Engineer: The target is a RibD C-terminal domain protein from an uncultured bacterium: MKVLLIAAMTADGYIAKDKDHLATDWTNPEDKYLFTHFVKDLGGNMVMGLNTFVTIAKKFPTVFNKAIPGRRLLVYTYNPEDVVPYPNVEAVTEPPEKLVRRLAKEGLKNLTVCGGAQIYTMFMQAGVVDELYIDMQATVFGGGVTIFNGPIDATISLQEIKRLGDNNVLLQYKVEK

Our starting design is a 63-residue minibinder: GEEEEFKVLETLLDKETVRKAKELLSPQDFKALVNAVREYLKSGGDSKLQFEIAFIIDWVVLQ

Predicted starting complex, target first:
Amino acid sequence: MKVLLIAAMTADGYIAKDKDHLATDWTNPEDKYLFTHFVKDLGGNMVMGLNTFVTIAKKFPTVFNKAIPGRRLLVYTYNPEDVVPYPNVEAVTEPPEKLVRRLAKEGLKNLTVCGGAQIYTMFMQAGVVDELYIDMQATVFGGGVTIFNGPIDATISLQEIKRLGDNNVLLQYKVEK
Amino acid sequence: GEEEEFKVLETLLDKETVRKAKELLSPQDFKALVNAVREYLKSGGDSKLQFEIAFIIDWVVLQ
């Protein structure tokens, strides 16, 4: 089973500002890129943190009402009641190594790690991430939340660089074993 | 109206994706998508809003 980590970040390495700070201006909104296709093309199974899930579920209350064939959504939470209204969403508490082993036994071929920083850090620290997909945004924050919030001991090798629209760059890395 | 909502979505999405979003999302969630794109544009490209929009398109519209 291949484990992919996907993040959007600023050119200076942040995935979010603090909660009271707005992002800087766009050069051209029509040139903005959404990188939705590469998650689907990579198998489409996802794992995310509780805060990411709750934000989406509150904004889009019916999105999780139907299962999508061949795709699983897993949410890290110690309180399964957080996903009980959503029968097609799976609550998980397993360490990443155990989760990946279980999903591989269940026949999953791919899993995409969708953040936030705690979830990114957990999966990288467990040594289970095979590839990184970094969408580098043409903006700078000068501070905020970094992609990892703890120590990582990993070497990565560049596999591909792809320009996205006018100003964004998709970086694909392999994580060396 | 619907014409304005489509124009908002078309700033980030092609017309076919916008039509699929209208077809496949509930009316409430379609309106939420339009509002998320408005907030994204107003914020100058907030990465959190970008992920939320991208997730909805990938998960529901493009399947």

How does it sit?

Analyst: Structures and binding outcomes here are all computed, not measured. The binder leans mostly on its fourth helix, where F51, F55 and W59 cover a hydrophobic target surface that includes M46, M48, I56 and L73. Binder E52 and D58 form salt bridges with target K59 and R71, while the third helix meets the target loop from F60 to V63.

Engineer: What does swapping the binder's L41H do to affinity?

Analyst: It raises predicted affinity. In the third helix, leucine only grazes target W26 and P29, and histidine only grazes N28 and P29. The gain may be indirect, since binder Y40 and Q50 acquire hydrogen bonds to target Q137 and D135, respectively. This becomes the parent sequence, our best so far and the base for further swaps.

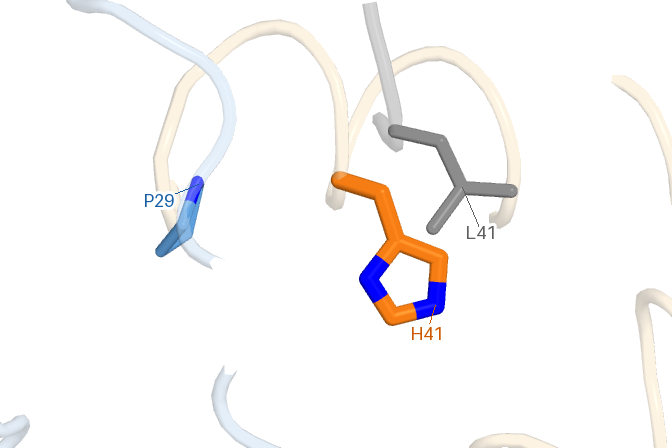
L41H beside target P29, with the old side chain gray, the new one orange and target residues blue. Only one of the repeated predictions is pictured each time, with dashes for its possible hydrogen bonds; some don't hold up in repeat predictions, and the text doesn't count them.

Engineer: Does the I57V variant bind more tightly than the parent sequence?

Analyst: No, less tightly in the prediction, so I57 stays. This fourth-helix isoleucine has no consistent target contact, whereas valine brushes target V39, and binder A54 gains packing on target F35. Those contacts don't explain the decline.

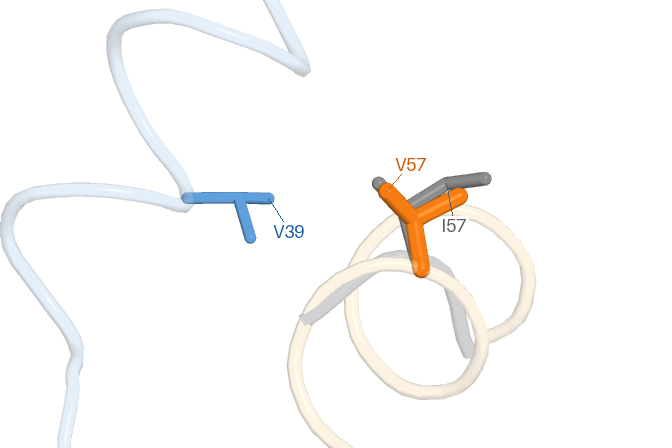
I57V with target V39.

Engineer: If we make L62E, do we lose affinity?

Analyst: No, we are predicted to gain it, and the swap carries forward. Near the binder's C-terminus, leucine skims target V39, and glutamate has no steady partner. A charge may suit a position with so little packing. Elsewhere, binder H41, G45 and D46 gain contacts with target T27, Q137 and A16, although contacts with T62 are lost.

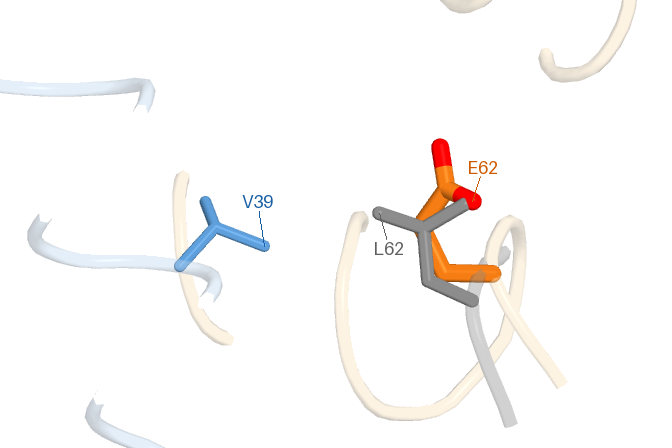
L62E with target V39.

Engineer: How does L12A change affinity?

Analyst: Probably lowers it, going by the prediction, so we keep leucine. From the first helix, L12 packs on target D31 and F35, while alanine reaches only F35. The binder regains its T62 contacts but loses packing on T27 and A16. The larger side chain seems to help seat this edge.

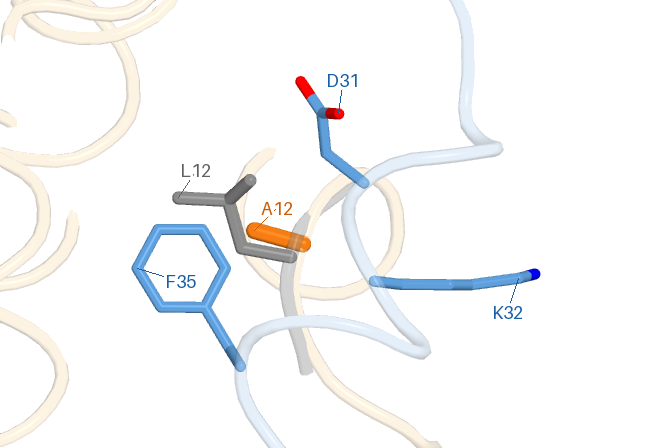
L12A with target D31, K32 and F35.

Engineer: Is the version with S26Q and S43Y a better binder than the parent sequence?

Analyst: No, it is predicted to be much poorer, and both are dropped. Binder loop position 26 just touches target T62 either way. In the third helix, S43 makes a backbone hydrogen bond to target K17, whereas tyrosine packs on A23. Bonds to target T27 and I15 also go. The bulky ring may displace this region, but neither swap is isolated.

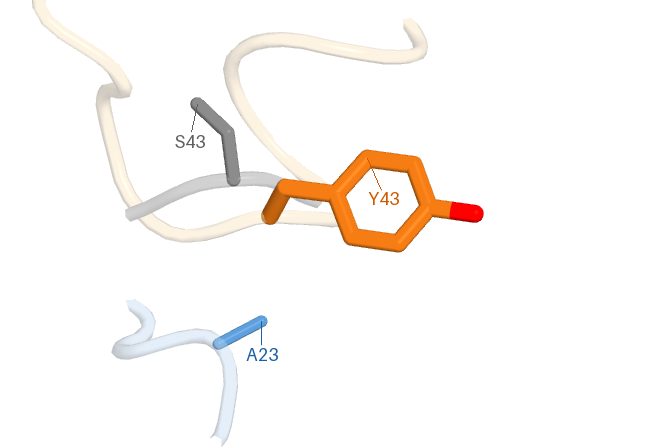
S43Y with target A23.

Engineer: How does K42R with F51H look for binding?

Analyst: Poor: predicted binding deteriorates sharply, with no reliable placement of the binder, so we keep neither. In the parent sequence, K42 bonds backbone to backbone with target T24, and F51 nestles among target F38, L42, M48, T52, I56 and C114. Polar histidine plausibly suits that greasy pocket badly, though arginine could contribute.

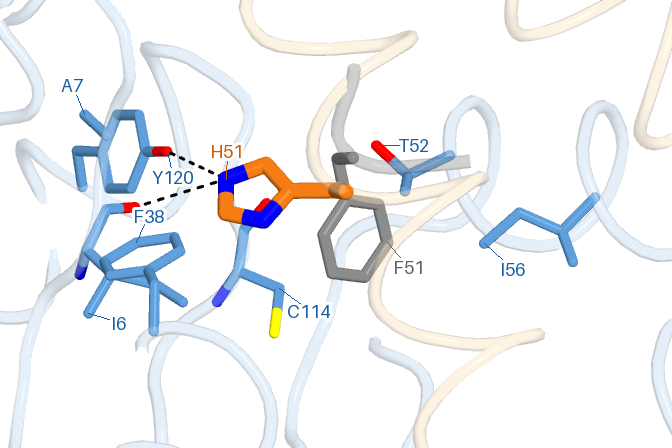
F51H amid target I6, A7, F38, T52, I56, C114 and Y120.

Engineer: What do L13F and D58N together do to affinity?

Analyst: They raise it in the model, and both join the parent sequence. Binder loop residue L13 has no regular contact, but phenylalanine packs on target F35. In the fourth helix, N58 trades aspartate's salt bridge with target R71 for hydrogen bonds to R71 and the backbones of V39 and G43, still packing on L42. Unlike a carboxylate, an amide can donate hydrogen bonds to backbone carbonyls. Either swap could account for the gain.

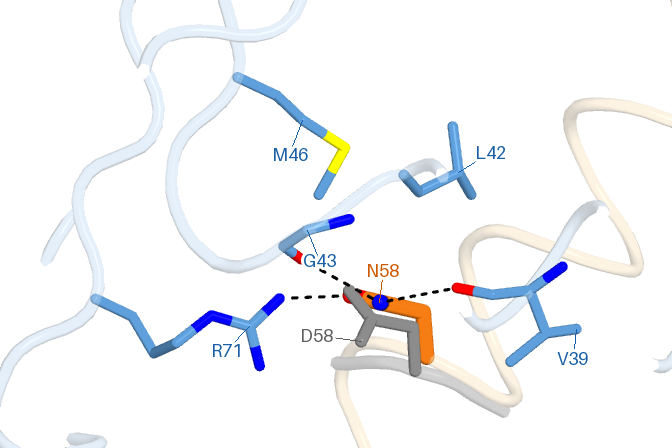
D58N with target V39, L42, G43, M46 and R71.

Engineer: Does the variant with A36V and Q50M bind more tightly?

Analyst: Yes, more tightly by prediction, so both carry forward. In the third helix, valine packs on target F60, which alanine scarcely reaches. In the fourth, methionine gives up glutamine's hydrogen bond to target Q137, keeps the packing on L34, F35 and F38, and adds A8. Both seem to fit nonpolar surfaces better, though their shares can't be separated.

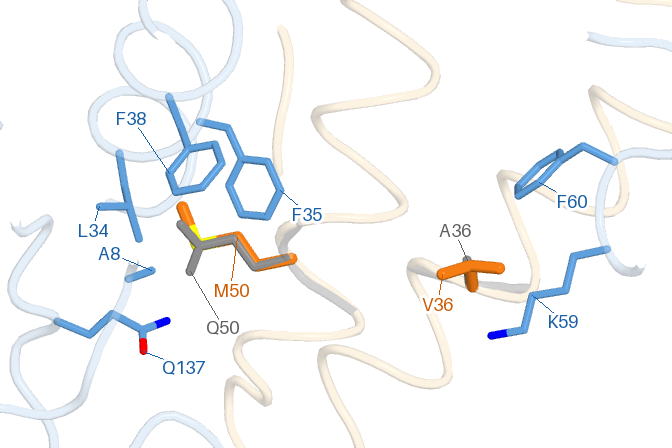
Q50M and A36V with target A8, L34, F35, F38, K59, F60 and Q137.

Engineer: If we make L12P and E52D, do we lose affinity?

Analyst: Yes, predicted affinity falls steeply, and no trustworthy complex emerges. We retain L12, which packs on target D31 and F35, and E52, which packs on target I56 and pairs with K59. Proline could disrupt the first helix, and aspartate may be too short for those contacts.

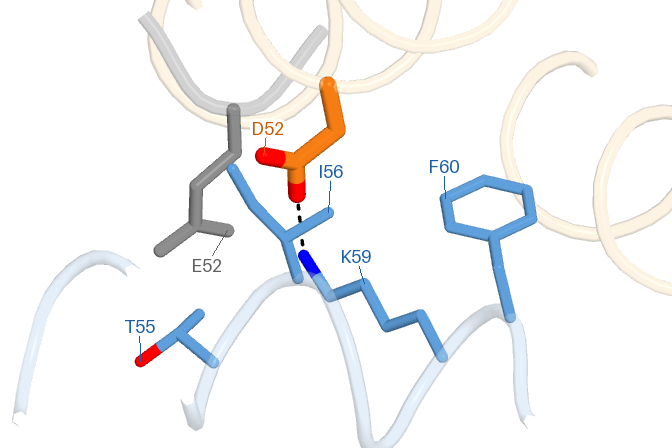
E52D with target T55, I56, K59 and F60.

Engineer: How does E52I alone change affinity?

Analyst: It probably lowers it, and the computed drop is large, so glutamate stays. Isoleucine packs on target T55, I56 and F60 but cannot form the salt bridge with K59. Neighboring binder F51 also loses its packing on target I56. Hydrophobic contact apparently cannot replace the charge pair.

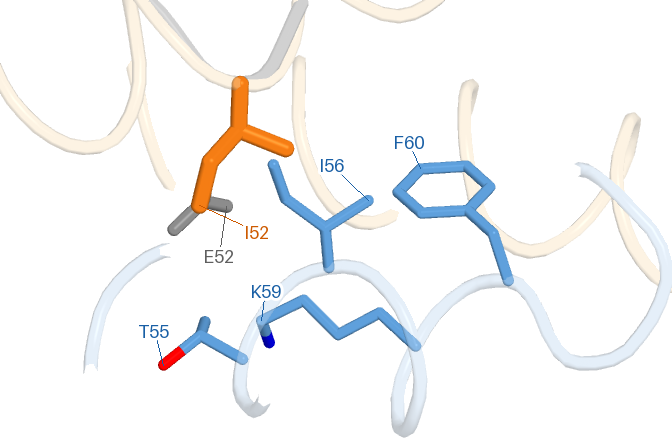
E52I with target T55, I56, K59 and F60.

Engineer: Do Q28N and F55L make a better binder?

Analyst: No, a far poorer one in the model, and we take neither. Shortening Q28 in the third helix loses its packing on target P61. Leucine at 55 still meets target M46, M48, I56 and F64, but misses L73. Both positions may need their reach, and either could be responsible.

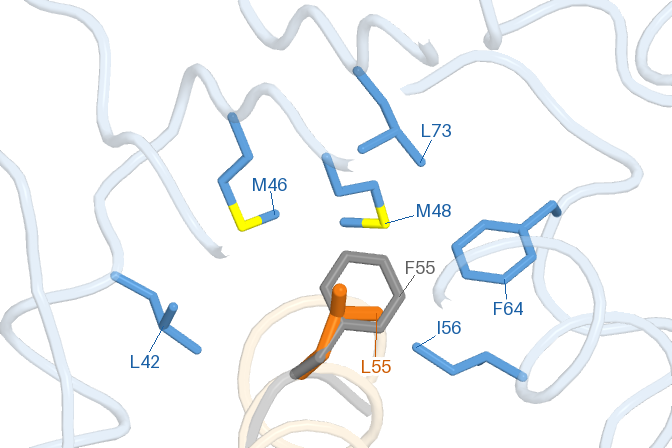
F55L with target L42, M46, M48, I56, F64 and L73.

Engineer: How does S47M look for binding?

Analyst: Unremarkable, with predicted binding about unchanged, so the parent sequence stands. At the start of the fourth helix, serine's hydroxyl bonds to the backbones of target A8 and I15. Methionine forfeits those bonds but extends the packing to M9 and Q137, and the backbone-to-backbone bond with I15 survives. The trade appears roughly even.

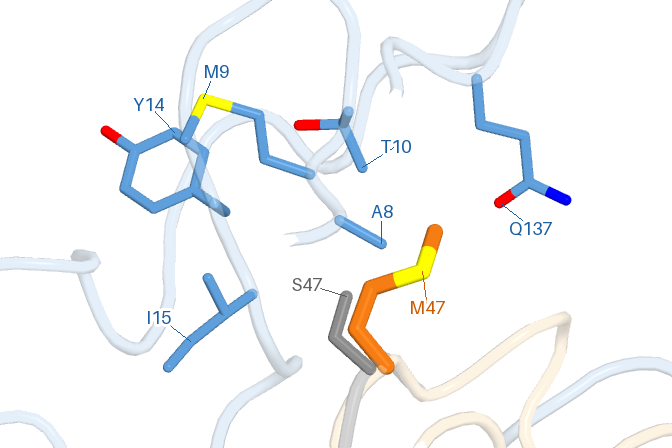
S47M with target A8, M9, T10, Y14, I15 and Q137.

Engineer: What does Y40F with E52R do to affinity?

Analyst: It lowers predicted affinity greatly and leaves the binding pose uncertain, so both are discarded. Binder Y40, in the third helix, hydrogen-bonds to target D31 and Q137, and phenylalanine lacks its hydroxyl. Arginine at 52 would bring a positive charge near target K59. Either could do harm.

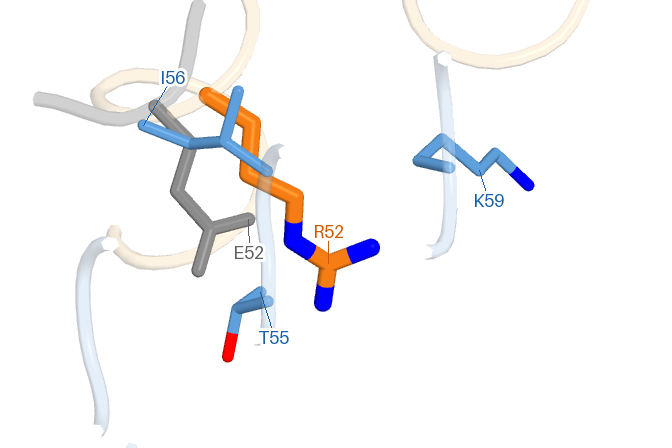
E52R with target T55, I56 and K59.

Engineer: Does the variant with H41K and D46N bind more tightly?

Analyst: No, it is expected to bind less tightly, and we pass on both. In this parent sequence, H41 hydrogen-bonds to the backbone of target W26 and packs on T27, whereas lysine only skims T24 through T27. Binder loop residue 46 loses its packing on target A16, and Y40 loses its bond to Q137. Together the swaps seem to loosen this edge.

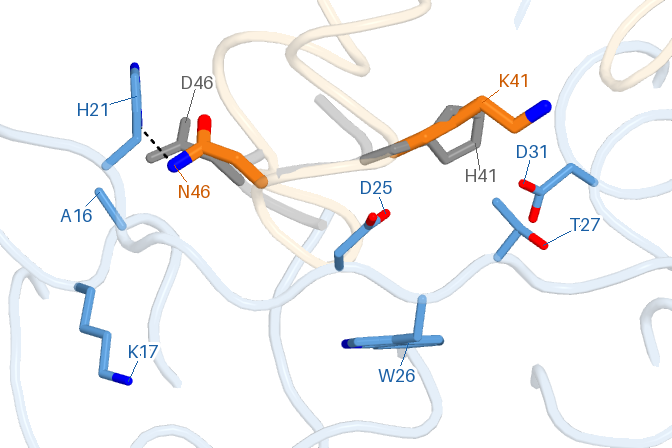
H41K and D46N with target A16, K17, H21, D25, W26, T27 and D31.

Engineer: If we make H41S and S43T, do we lose affinity?

Analyst: Yes, modelled affinity falls a long way, so neither is kept. Serine at 41 holds none of histidine's contacts with target W26 and T27. Position 43 stays near target T24 with only glancing contact. Losing histidine is the likelier cause, but threonine isn't ruled out.

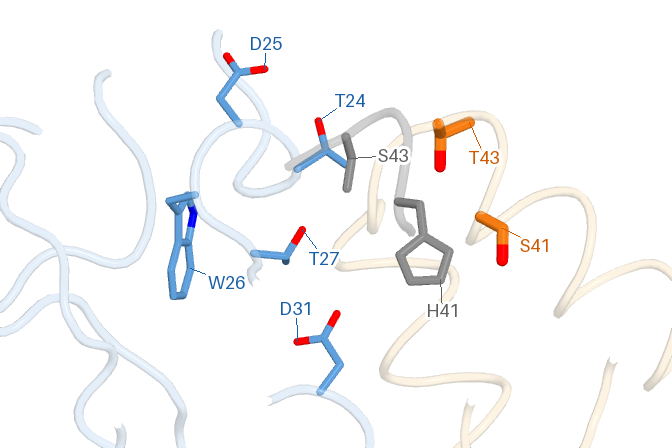
H41S and S43T with target T24, D25, W26, T27 and D31.

Engineer: How do F51Y and I57A change affinity?

Analyst: They probably lower it: the prediction is far worse and gives no dependable pose, so both are dropped. Tyrosine would push a hydroxyl into F51's largely nonpolar pocket, and alanine would likely lose the packing I57 now makes on target V39. The two effects can't be told apart.

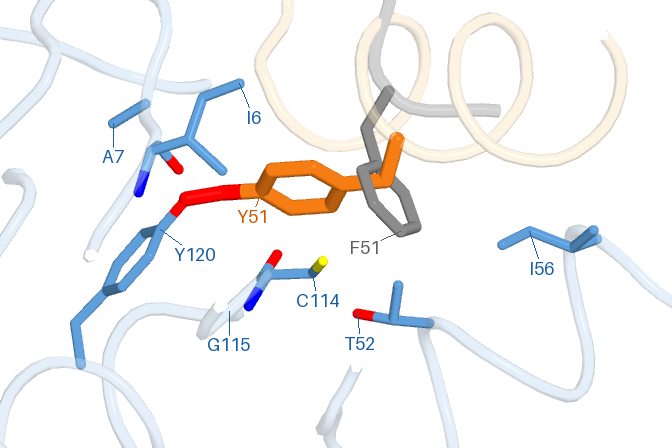
F51Y amid target I6, A7, T52, I56, C114, G115 and Y120.

Engineer: Is the M50W version a better binder?

Analyst: No, it is computed to be much poorer, so methionine stays. Tryptophan keeps methionine's partners and adds target A7 and D135, yet binder H41 and G45 lose hydrogen bonds to target W26 and Q137. The rigid ring may crowd a site that flexible methionine fits.

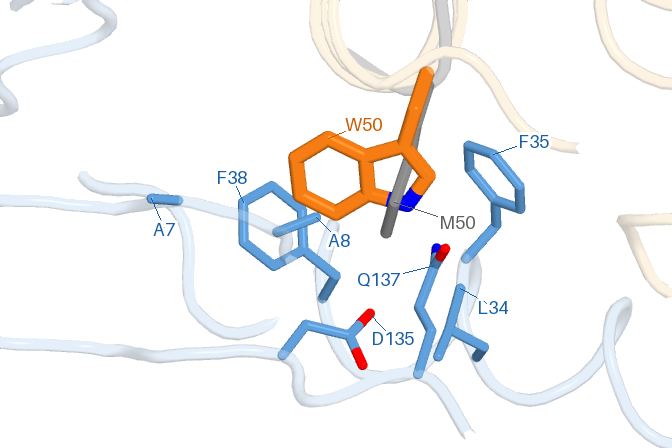
M50W with target A7, A8, L34, F35, F38, D135 and Q137.

Engineer: How does Q28E with N58I look for binding?

Analyst: Poor; predicted binding deteriorates badly, and we keep neither. Glutamate loses Q28's packing on target P61. Isoleucine packs on target V39, L42 and M46 and retains the backbone bond to R71, but sheds asparagine's side-chain hydrogen bonds. That site may need a polar group, though the swaps come as a pair.

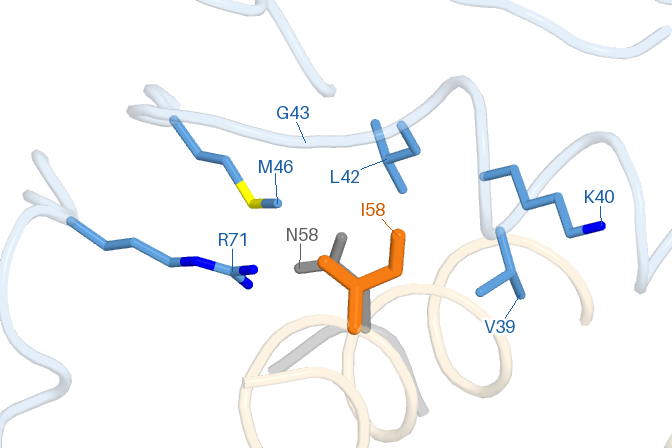
N58I with target V39, K40, L42, G43, M46 and R71.

Engineer: Which design comes out best overall?

Analyst: The one carrying L13F, A36V, L41H, Q50M, D58N and L62E. It is predicted to bind far better than the start, with a confidently modelled interface.

Its sequence is: GEEEEFKVLETLFDKETVRKAKELLSPQDFKALVNVVREYHKSGGDSKLMFEIAFIINWVVEQ

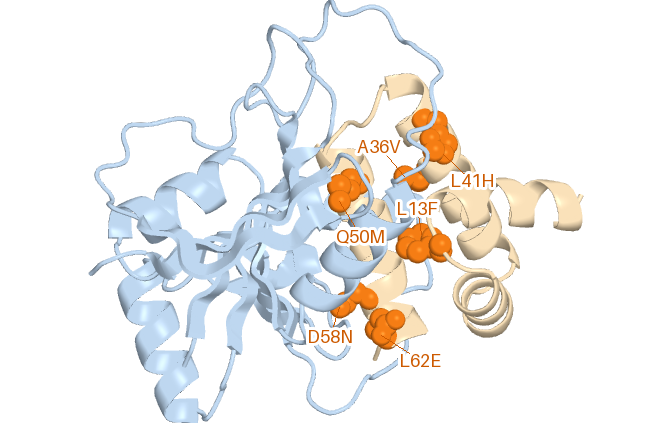
The whole final complex, with the target pale blue, the binder pale orange and side chains that differ from the start as orange spheres.

Engineer: So what does this target want from a binder?

Analyst: The predictions favor a hydrophobic fourth-helix core: aromatic F51, F55 and W59, flexible M50 against target L34, F35 and F38, and isoleucine over valine at 57. Binder L12 and F13 cover target F35, and V36 covers F60.

Around that core, they favor specific polar partners: E52 for target K59, N58 for R71 and nearby backbone, Y40 for D31 and Q137, and H41 for W26. Position 62 prefers glutamate to leucine, and 47 accepts serine or methionine.

Single swaps argue against shrinking 12 or 57, putting tryptophan at 50, or replacing E52 with a hydrophobe. Paired swaps warn, less directly, against polar rings at 51, a smaller residue at 55, a hydrophobe at 58, and replacing Q28, Y40, H41 or S43.